Side-chain replacements in a minibinder against PhoB

The target is the phosphate regulon response regulator PhoB (OmpR family) from Chitinophaga.

Target sequence: MEKTILIIERNTETVFFYRKLLPEHGYAIEHVSSDSQLLKYDFHIPDLFIINSRFLTLNECEICQHLKNGPLTKDVPVIIISGTRNMDVMAKQCGATALVEKPFTSANLLAVIKRCLGETGGQL

Starting binder: SNLSEEERQAIFAAAYERARRARIRLEDLERRGASEEEKQAVLDEMLRIADEAFDALGGDVLFNPPD

Here is the predicted structure of the unmutated complex.
Amino acid sequence: MEKTILIIERNTETVFFYRKLLPEHGYAIEHVSSDSQLLKYDFHIPDLFIINSRFLTLNECEICQHLKNGPLTKDVPVIIISGTRNMDVMAKQCGATALVEKPFTSANLLAVIKRCLGETGGQL
Amino acid sequence: SNLSEEERQAIFAAAYERARRARIRLEDLERRGASEEEKQAVLDEMLRIADEAFDALGGDVLFNPPD
């Protein structure tokens, strides 16, 4: 029953902050740091992807499009973490489920995760 | 917490820099063929850095990871 979130992030140090936050809220976490792993679908299929940074070879939109082209990954929700002001344009172009603009709070990210997973948020 | 957004960003940025330096040390240990014990000690340090930052921010972490 534990949902798994896969973090796509090239910088390992960033992932440790997610490794603190997400398990405290009942999520398992996995990590892909390599464009080779991503392109070969060399990971377990999660319940949700978070694209936290680009690779040198692929920007965030290209990563999202790759996931939407995979037969086992295309229906898995995708959150893009973005430092740009063009969030709704990026979401439409990429097929992302949601965008979260940097900087963001842990509460905001958790709320977006819950919505993407179809979990009742409890907010009125 | 009563911390401003600027103060929260500064706390996160400081913790991030500590974690980045630990990652660099881990990469150096890997290049030198260091023991699993030595590498695990640095991994444990990175987890402690994240724990300390989360505790300092009272669970209201303001994430600003670089691209």

All structures and binding outcomes here are computed predictions, not measurements.

What happens on changing the binder's alanine 19 to arginine and alanine 50 to serine? Ala19 grazes the target's Glu13 and Phe17, while Ala50 rests against target Phe16 and Phe17. The predicted effect is negative. The mutant has no reliable pose; polar side chains may suit this aromatic patch poorly, but neither replacement can be singled out.

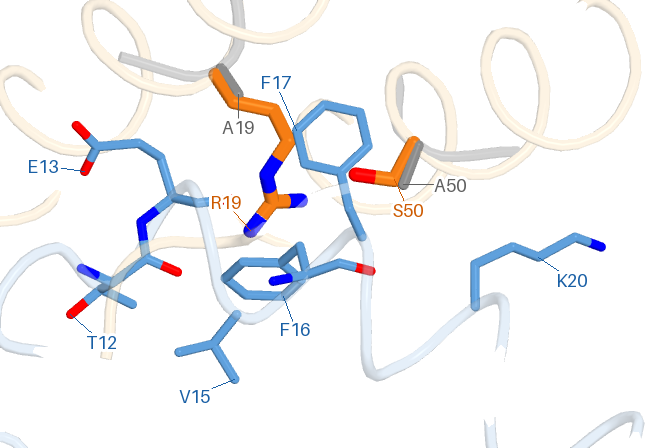
Alanine 19 to arginine and alanine 50 to serine are overlaid on the parent's pose, with old side chains gray, new ones orange, and target residues, including Glu13, Phe16 and Phe17, blue. These views use one predicted model apiece and draw its polar contacts as dashes; some don't hold up in repeat predictions, and the text doesn't count them.

What about arginine 20 to lysine with proline 66 to valine? Arg20 lies against target Glu13, and Pro66 just reaches target Lys102. Predicted affinity decreases. The mutant cannot be placed with confidence, so its contacts offer no explanation.

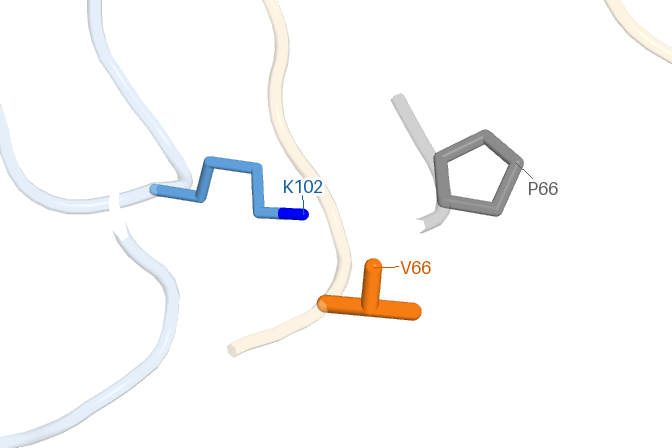
Proline 66 to valine is overlaid on the parent's pose beside target Lys102.

How does the binder fare with arginine 23 to tyrosine, phenylalanine 54 to tryptophan and asparagine 64 to leucine? Arg23 forms a salt bridge with target Glu13, Phe54 contacts target Lys20 and Leu21, and Asn64 meets target Pro103. This mutant is predicted to bind more weakly. Its pose is uncertain, and any of the replacements could be responsible.

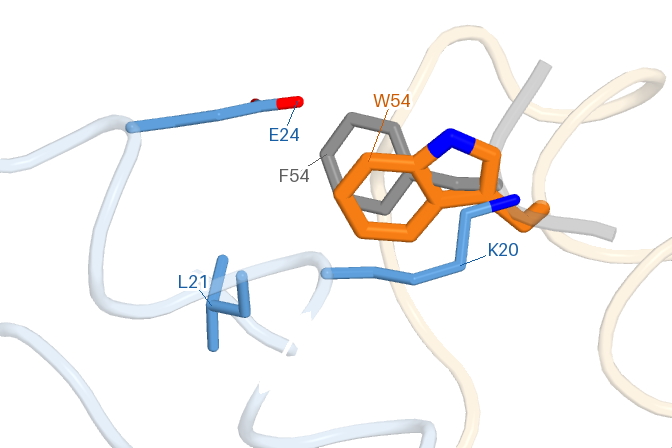
Phenylalanine 54 to tryptophan is shown with target Lys20, Leu21 and Glu24.

What does alanine 50 to valine do alone? In the parent, still the starting design, this second-helix alanine faces target Phe16 and Phe17. Predicted affinity increases greatly, and the mutant becomes the parent. Val50 keeps both aromatic contacts and reaches target Lys20, against which binder Asp51 stops packing. The branched, nonpolar side chain probably fills space that alanine leaves empty.

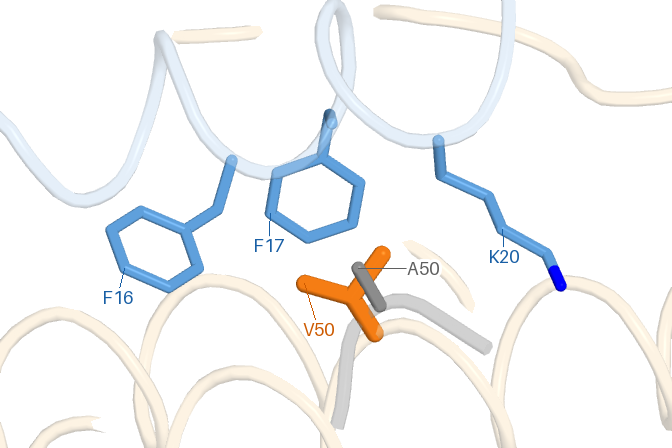
Alanine 50 to valine appears beside target Phe16, Phe17 and Lys20.

What follows from phenylalanine 63 to tyrosine? This binder loop residue touches target Phe17, Leu21 and Phe104, and its backbone hydrogen-bonds to that of Phe104. The replacement is predicted to destabilize the complex. Tyr63 retains those contacts and adds target Thr105 and Ser106; binder Gln9 gains target Pro103, while binder Ala15 loses Phe17. The cost may lie in bringing a hydroxyl into a largely nonpolar site.

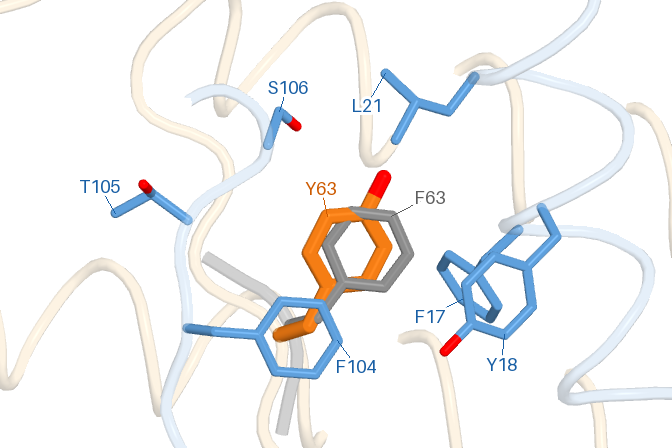
Phenylalanine 63 to tyrosine is shown among target Phe17, Leu21, Phe104 and Ser106.

What comes of alanine 19 to methionine with proline 65 to phenylalanine? Ala19 only brushes target Glu13, while Pro65 sits against target Thr14 and Lys102, with a backbone hydrogen bond to the latter. The mutant is predicted to bind far more tightly, and both replacements carry forward. Met19 spans target Glu13, Phe16 and Phe17. Phe65 keeps the backbone bond and nestles among target Thr14, Phe17, Tyr18 and Phe104. Both plausibly bury more nonpolar surface, outweighing losses such as binder Tyr16's hydrogen bond to Glu13, though their shares cannot be separated here.

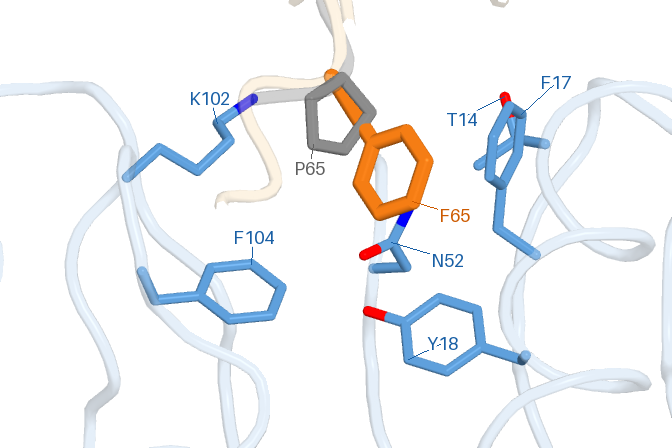
Proline 65 to phenylalanine appears with target Thr14, Phe17, Tyr18 and Phe104.

What if the next replacement is phenylalanine 65 to glycine? The parent's ring contacts target Thr14, Phe17, Tyr18 and Phe104. The predicted effect is strongly negative. Gly65 retains only the backbone bond to target Lys102, and binder Tyr16 loses its hold on Thr14 and Phe17. The ring appears to be an anchor, and glycine may also loosen the loop.

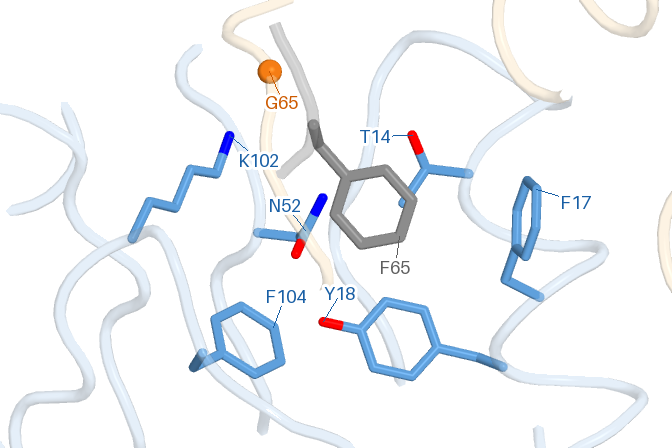
Phenylalanine 65 to glycine is shown near target Tyr18, Lys102 and Phe104.

How does phenylalanine 54 to valine compare with the parent? From the second helix, Phe54 leans on target Lys20 and Leu21. Predicted affinity decreases. Val54 touches only Lys20, probably because it is too short to cover the hydrophobic leucine.

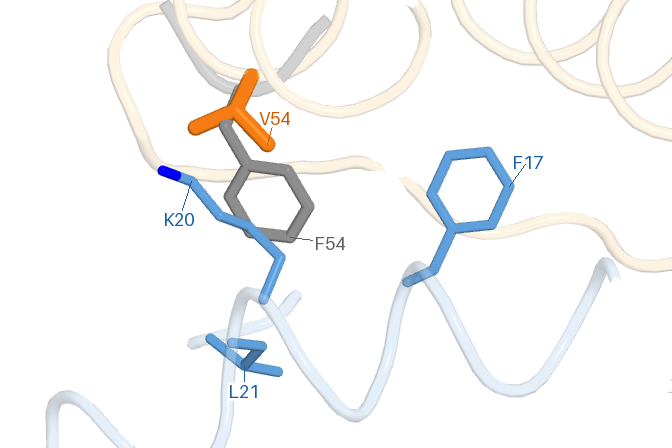
Phenylalanine 54 to valine appears beside target Phe17, Lys20 and Leu21.

What results from arginine 20 to glutamate with aspartate 51 to arginine? Binder Arg20 now hardly meets target Glu13, whereas Asp51 forms a salt bridge with target Lys20. The pair is predicted to destabilize the complex severely. No dependable pose emerges. Each replacement could put like charges together, so repulsion at either site is plausible.

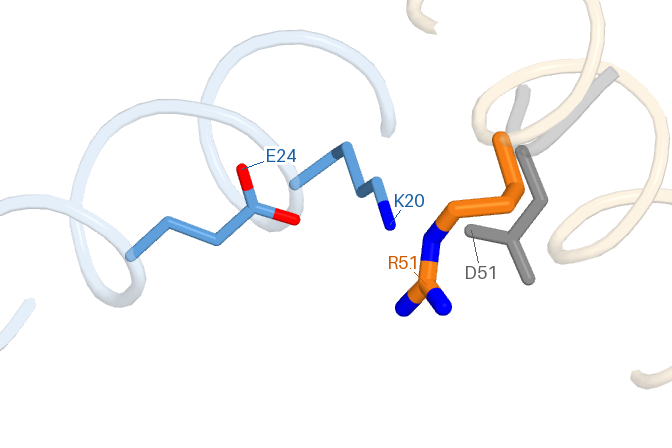
Aspartate 51 to arginine is overlaid on the parent's pose near target Lys20 and Glu24.

What is the effect of aspartate 67 to asparagine? The binder's terminal residue makes a salt bridge with target Lys102. Predicted affinity is essentially unchanged, and the parent stays. Asn67 hydrogen-bonds to the same lysine, suggesting that the charge is dispensable.

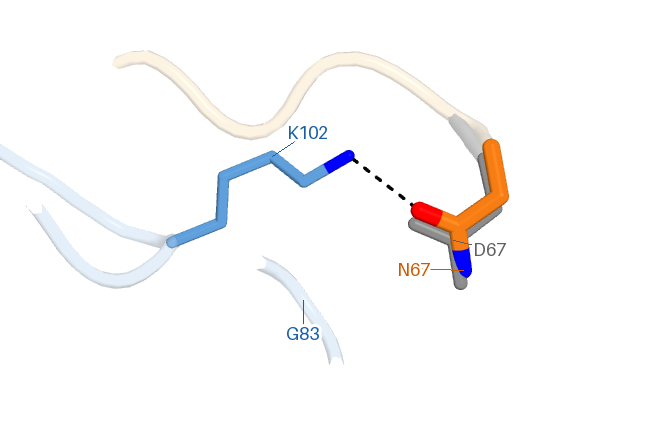
Aspartate 67 to asparagine is shown with target Gly83 and Lys102.

What if aspartate 67 to asparagine joins arginine 23 to lysine and glutamate 27 to aspartate? Asp67 and Arg23 form salt bridges with target Lys102 and Glu13, respectively, and Glu27 has no lasting target contact. The predicted effect is positive, making this mutant the parent. Lys23 touches Glu13 without a salt bridge, Asp27 stays out of contact, and Asn67 skims Lys102. Elsewhere, binder Tyr16 leaves Glu13, and binder Asp60 gains hydrogen bonds to target Ser106. Those bonds may help, but no single replacement clearly accounts for the gain.

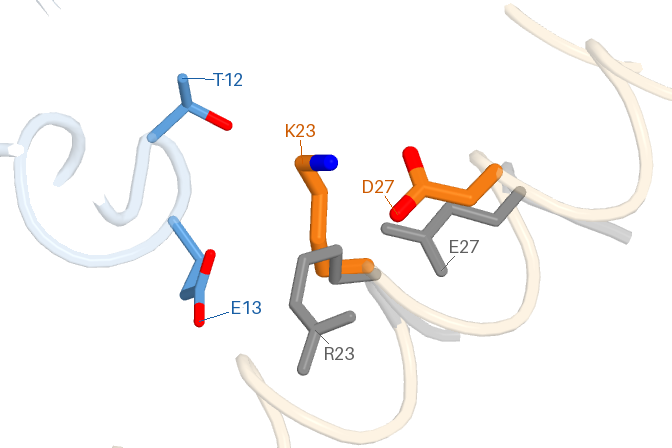
Arginine 23 to lysine and glutamate 27 to aspartate appear with target Thr12 and Glu13.

How do phenylalanine 12 to tyrosine, leucine 62 to lysine and asparagine 64 to aspartate act together? Phe12 meets target Phe17, Leu62 covers target Pro103 and Phe104, and Asn64 also touches Pro103. The mutant is predicted to bind much more weakly. Tyr12 and Asp64 keep their partners, while Lys62 loses Phe104. That small change hardly explains the drop; added polarity against nonpolar surfaces may contribute.

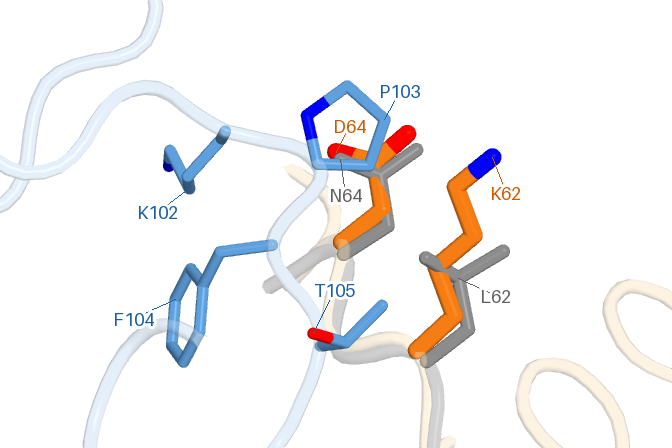
Leucine 62 to lysine and asparagine 64 to aspartate are shown along target Lys102 to Thr105.

What about phenylalanine 54 to aspartate? The parent's ring lies across target Lys20 and Leu21. Predicted affinity decreases sharply. Asp54 scarcely reaches Lys20 and forms no salt bridge. As with valine, the likely problem is lost nonpolar coverage, here more complete.

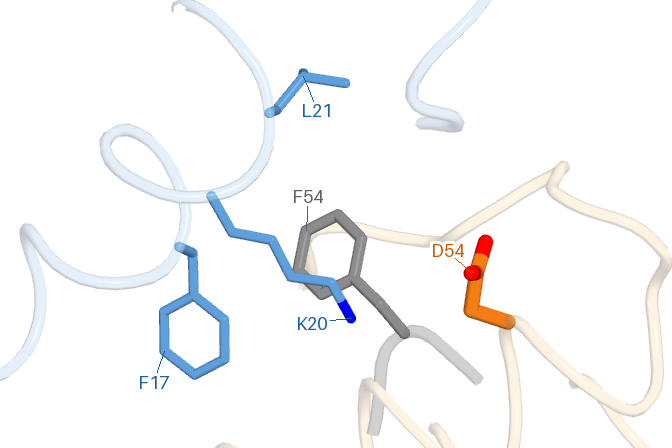
Phenylalanine 54 to aspartate appears near target Phe17, Lys20 and Leu21.

What happens when alanine 15 to leucine accompanies phenylalanine 54 to valine? Ala15 lightly touches target Phe17, and Phe54 contacts target Lys20 and Leu21. The predicted effect is strongly negative, with no reliable pose. Valine alone costs less in an earlier parent, so Leu15 may add crowding near Phe17.

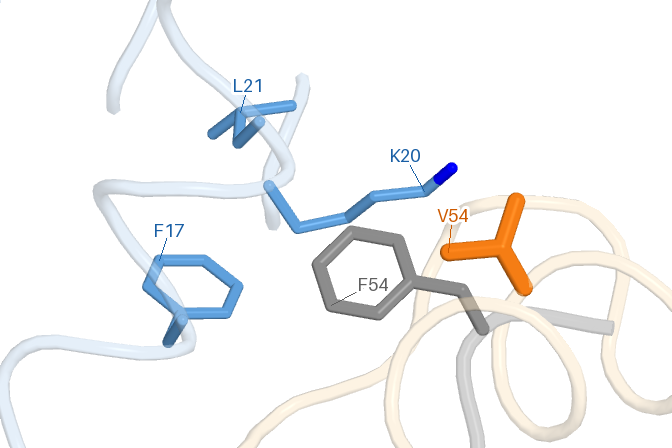
Phenylalanine 54 to valine is drawn with target Phe17, Lys20 and Leu21.

How does the complex respond to glutamate 17 to alanine with leucine 47 to glutamate? Binder Glu17 has no persistent target contact, and Leu47 rests on target Phe16. The predicted effect is about neutral, so neither replacement is kept. Glu47 still touches Phe16, perhaps through its methylene groups. Binder Arg20 gains a salt bridge to target Glu13, possibly offsetting contacts lost in the binder's loop.

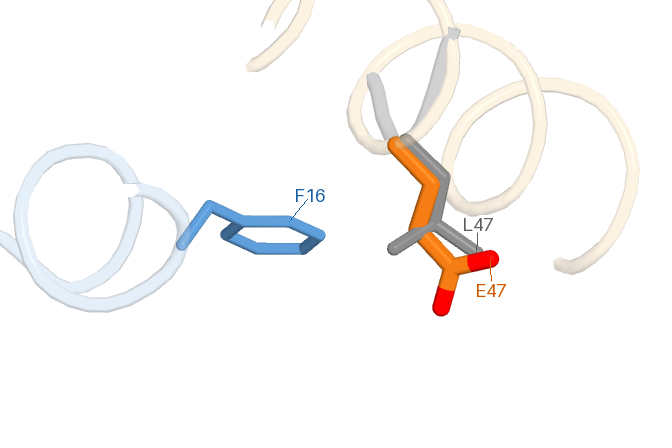
Leucine 47 to glutamate is shown beside target Phe16.

What do leucine 47 to lysine, phenylalanine 65 to serine and asparagine 67 to aspartate produce? Leu47 touches target Phe16, Phe65 contacts target Thr14, Phe17, Tyr18, Asn52 and Phe104, and Asn67 grazes target Lys102. The combination is predicted to destabilize the complex. Lys47 still meets Phe16, but Ser65 keeps only its backbone bond to Lys102. Asp67 forms a salt bridge with that lysine while approaching the like-charged target Glu60. Given the glycine mutant, losing the ring is the likeliest cause.

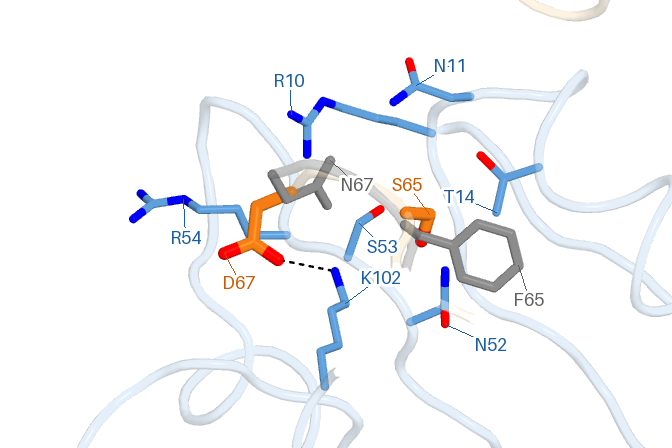
Phenylalanine 65 to serine and asparagine 67 to aspartate appear with target Thr14, Asn52 and Lys102.

What about phenylalanine 65 to proline with asparagine 67 to aspartate, both starting residues? Phe65 occupies the site around target Tyr18 and Phe104, and Asn67 just brushes target Lys102. This mutant is predicted to bind more weakly. Pro65 contacts only Lys102. Asp67 regains its salt bridge and a backbone hydrogen bond to target Arg10, but sits near target Glu60. Since the earlier exchange at position 67 alone is neutral, the missing ring probably matters most.

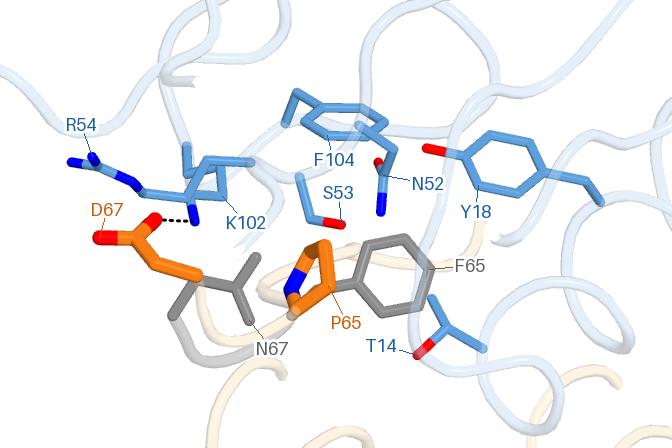
Phenylalanine 65 to proline and asparagine 67 to aspartate are shown with target Tyr18, Lys102 and Phe104.

The best design overall carries alanine 19 to methionine, arginine 23 to lysine, glutamate 27 to aspartate, alanine 50 to valine, proline 65 to phenylalanine and aspartate 67 to asparagine. Its interface is modelled with confidence, and it is predicted to bind far more tightly than the starting binder.

Final binder: SNLSEEERQAIFAAAYERMRRAKIRLDDLERRGASEEEKQAVLDEMLRIVDEAFDALGGDVLFNFPN

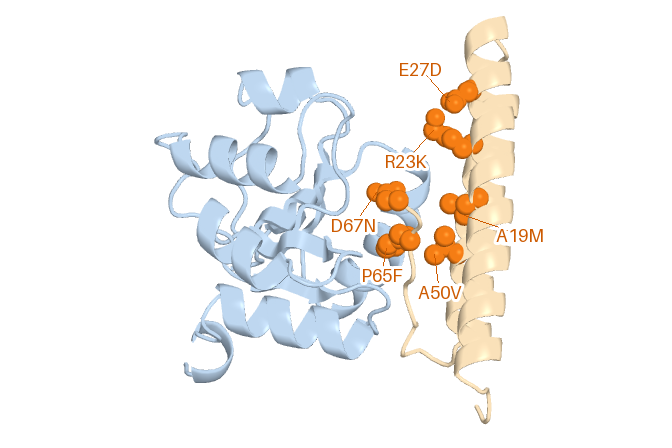
The final complex shows the target in pale blue and the binder in pale orange, with side chains that differ from the start as orange spheres.

The predictions favor nonpolar coverage of the target's Phe16, Phe17, Tyr18, Leu21 and Phe104. On the binder, that means a small branched side chain at position 50 and phenylalanine at 54, 63 and 65. Met19, Phe12 and Leu62 fit this pattern, though none is tested alone. Around this core, the favored binder keeps loop backbone hydrogen bonds to target Lys102, Phe104 and Ser106, and an acidic residue at 51 facing target Lys20. Binder positions 47 and 67 appear more tolerant.

The predictions argue against shrinking the binder's side chains at 54 or 65 and against adding a hydroxyl at 63. More tentatively, since these replacements come in combinations, they disfavor extra bulk at 15, charge reversals at 20 and 51, and polar side chains at 19, 50 and 62.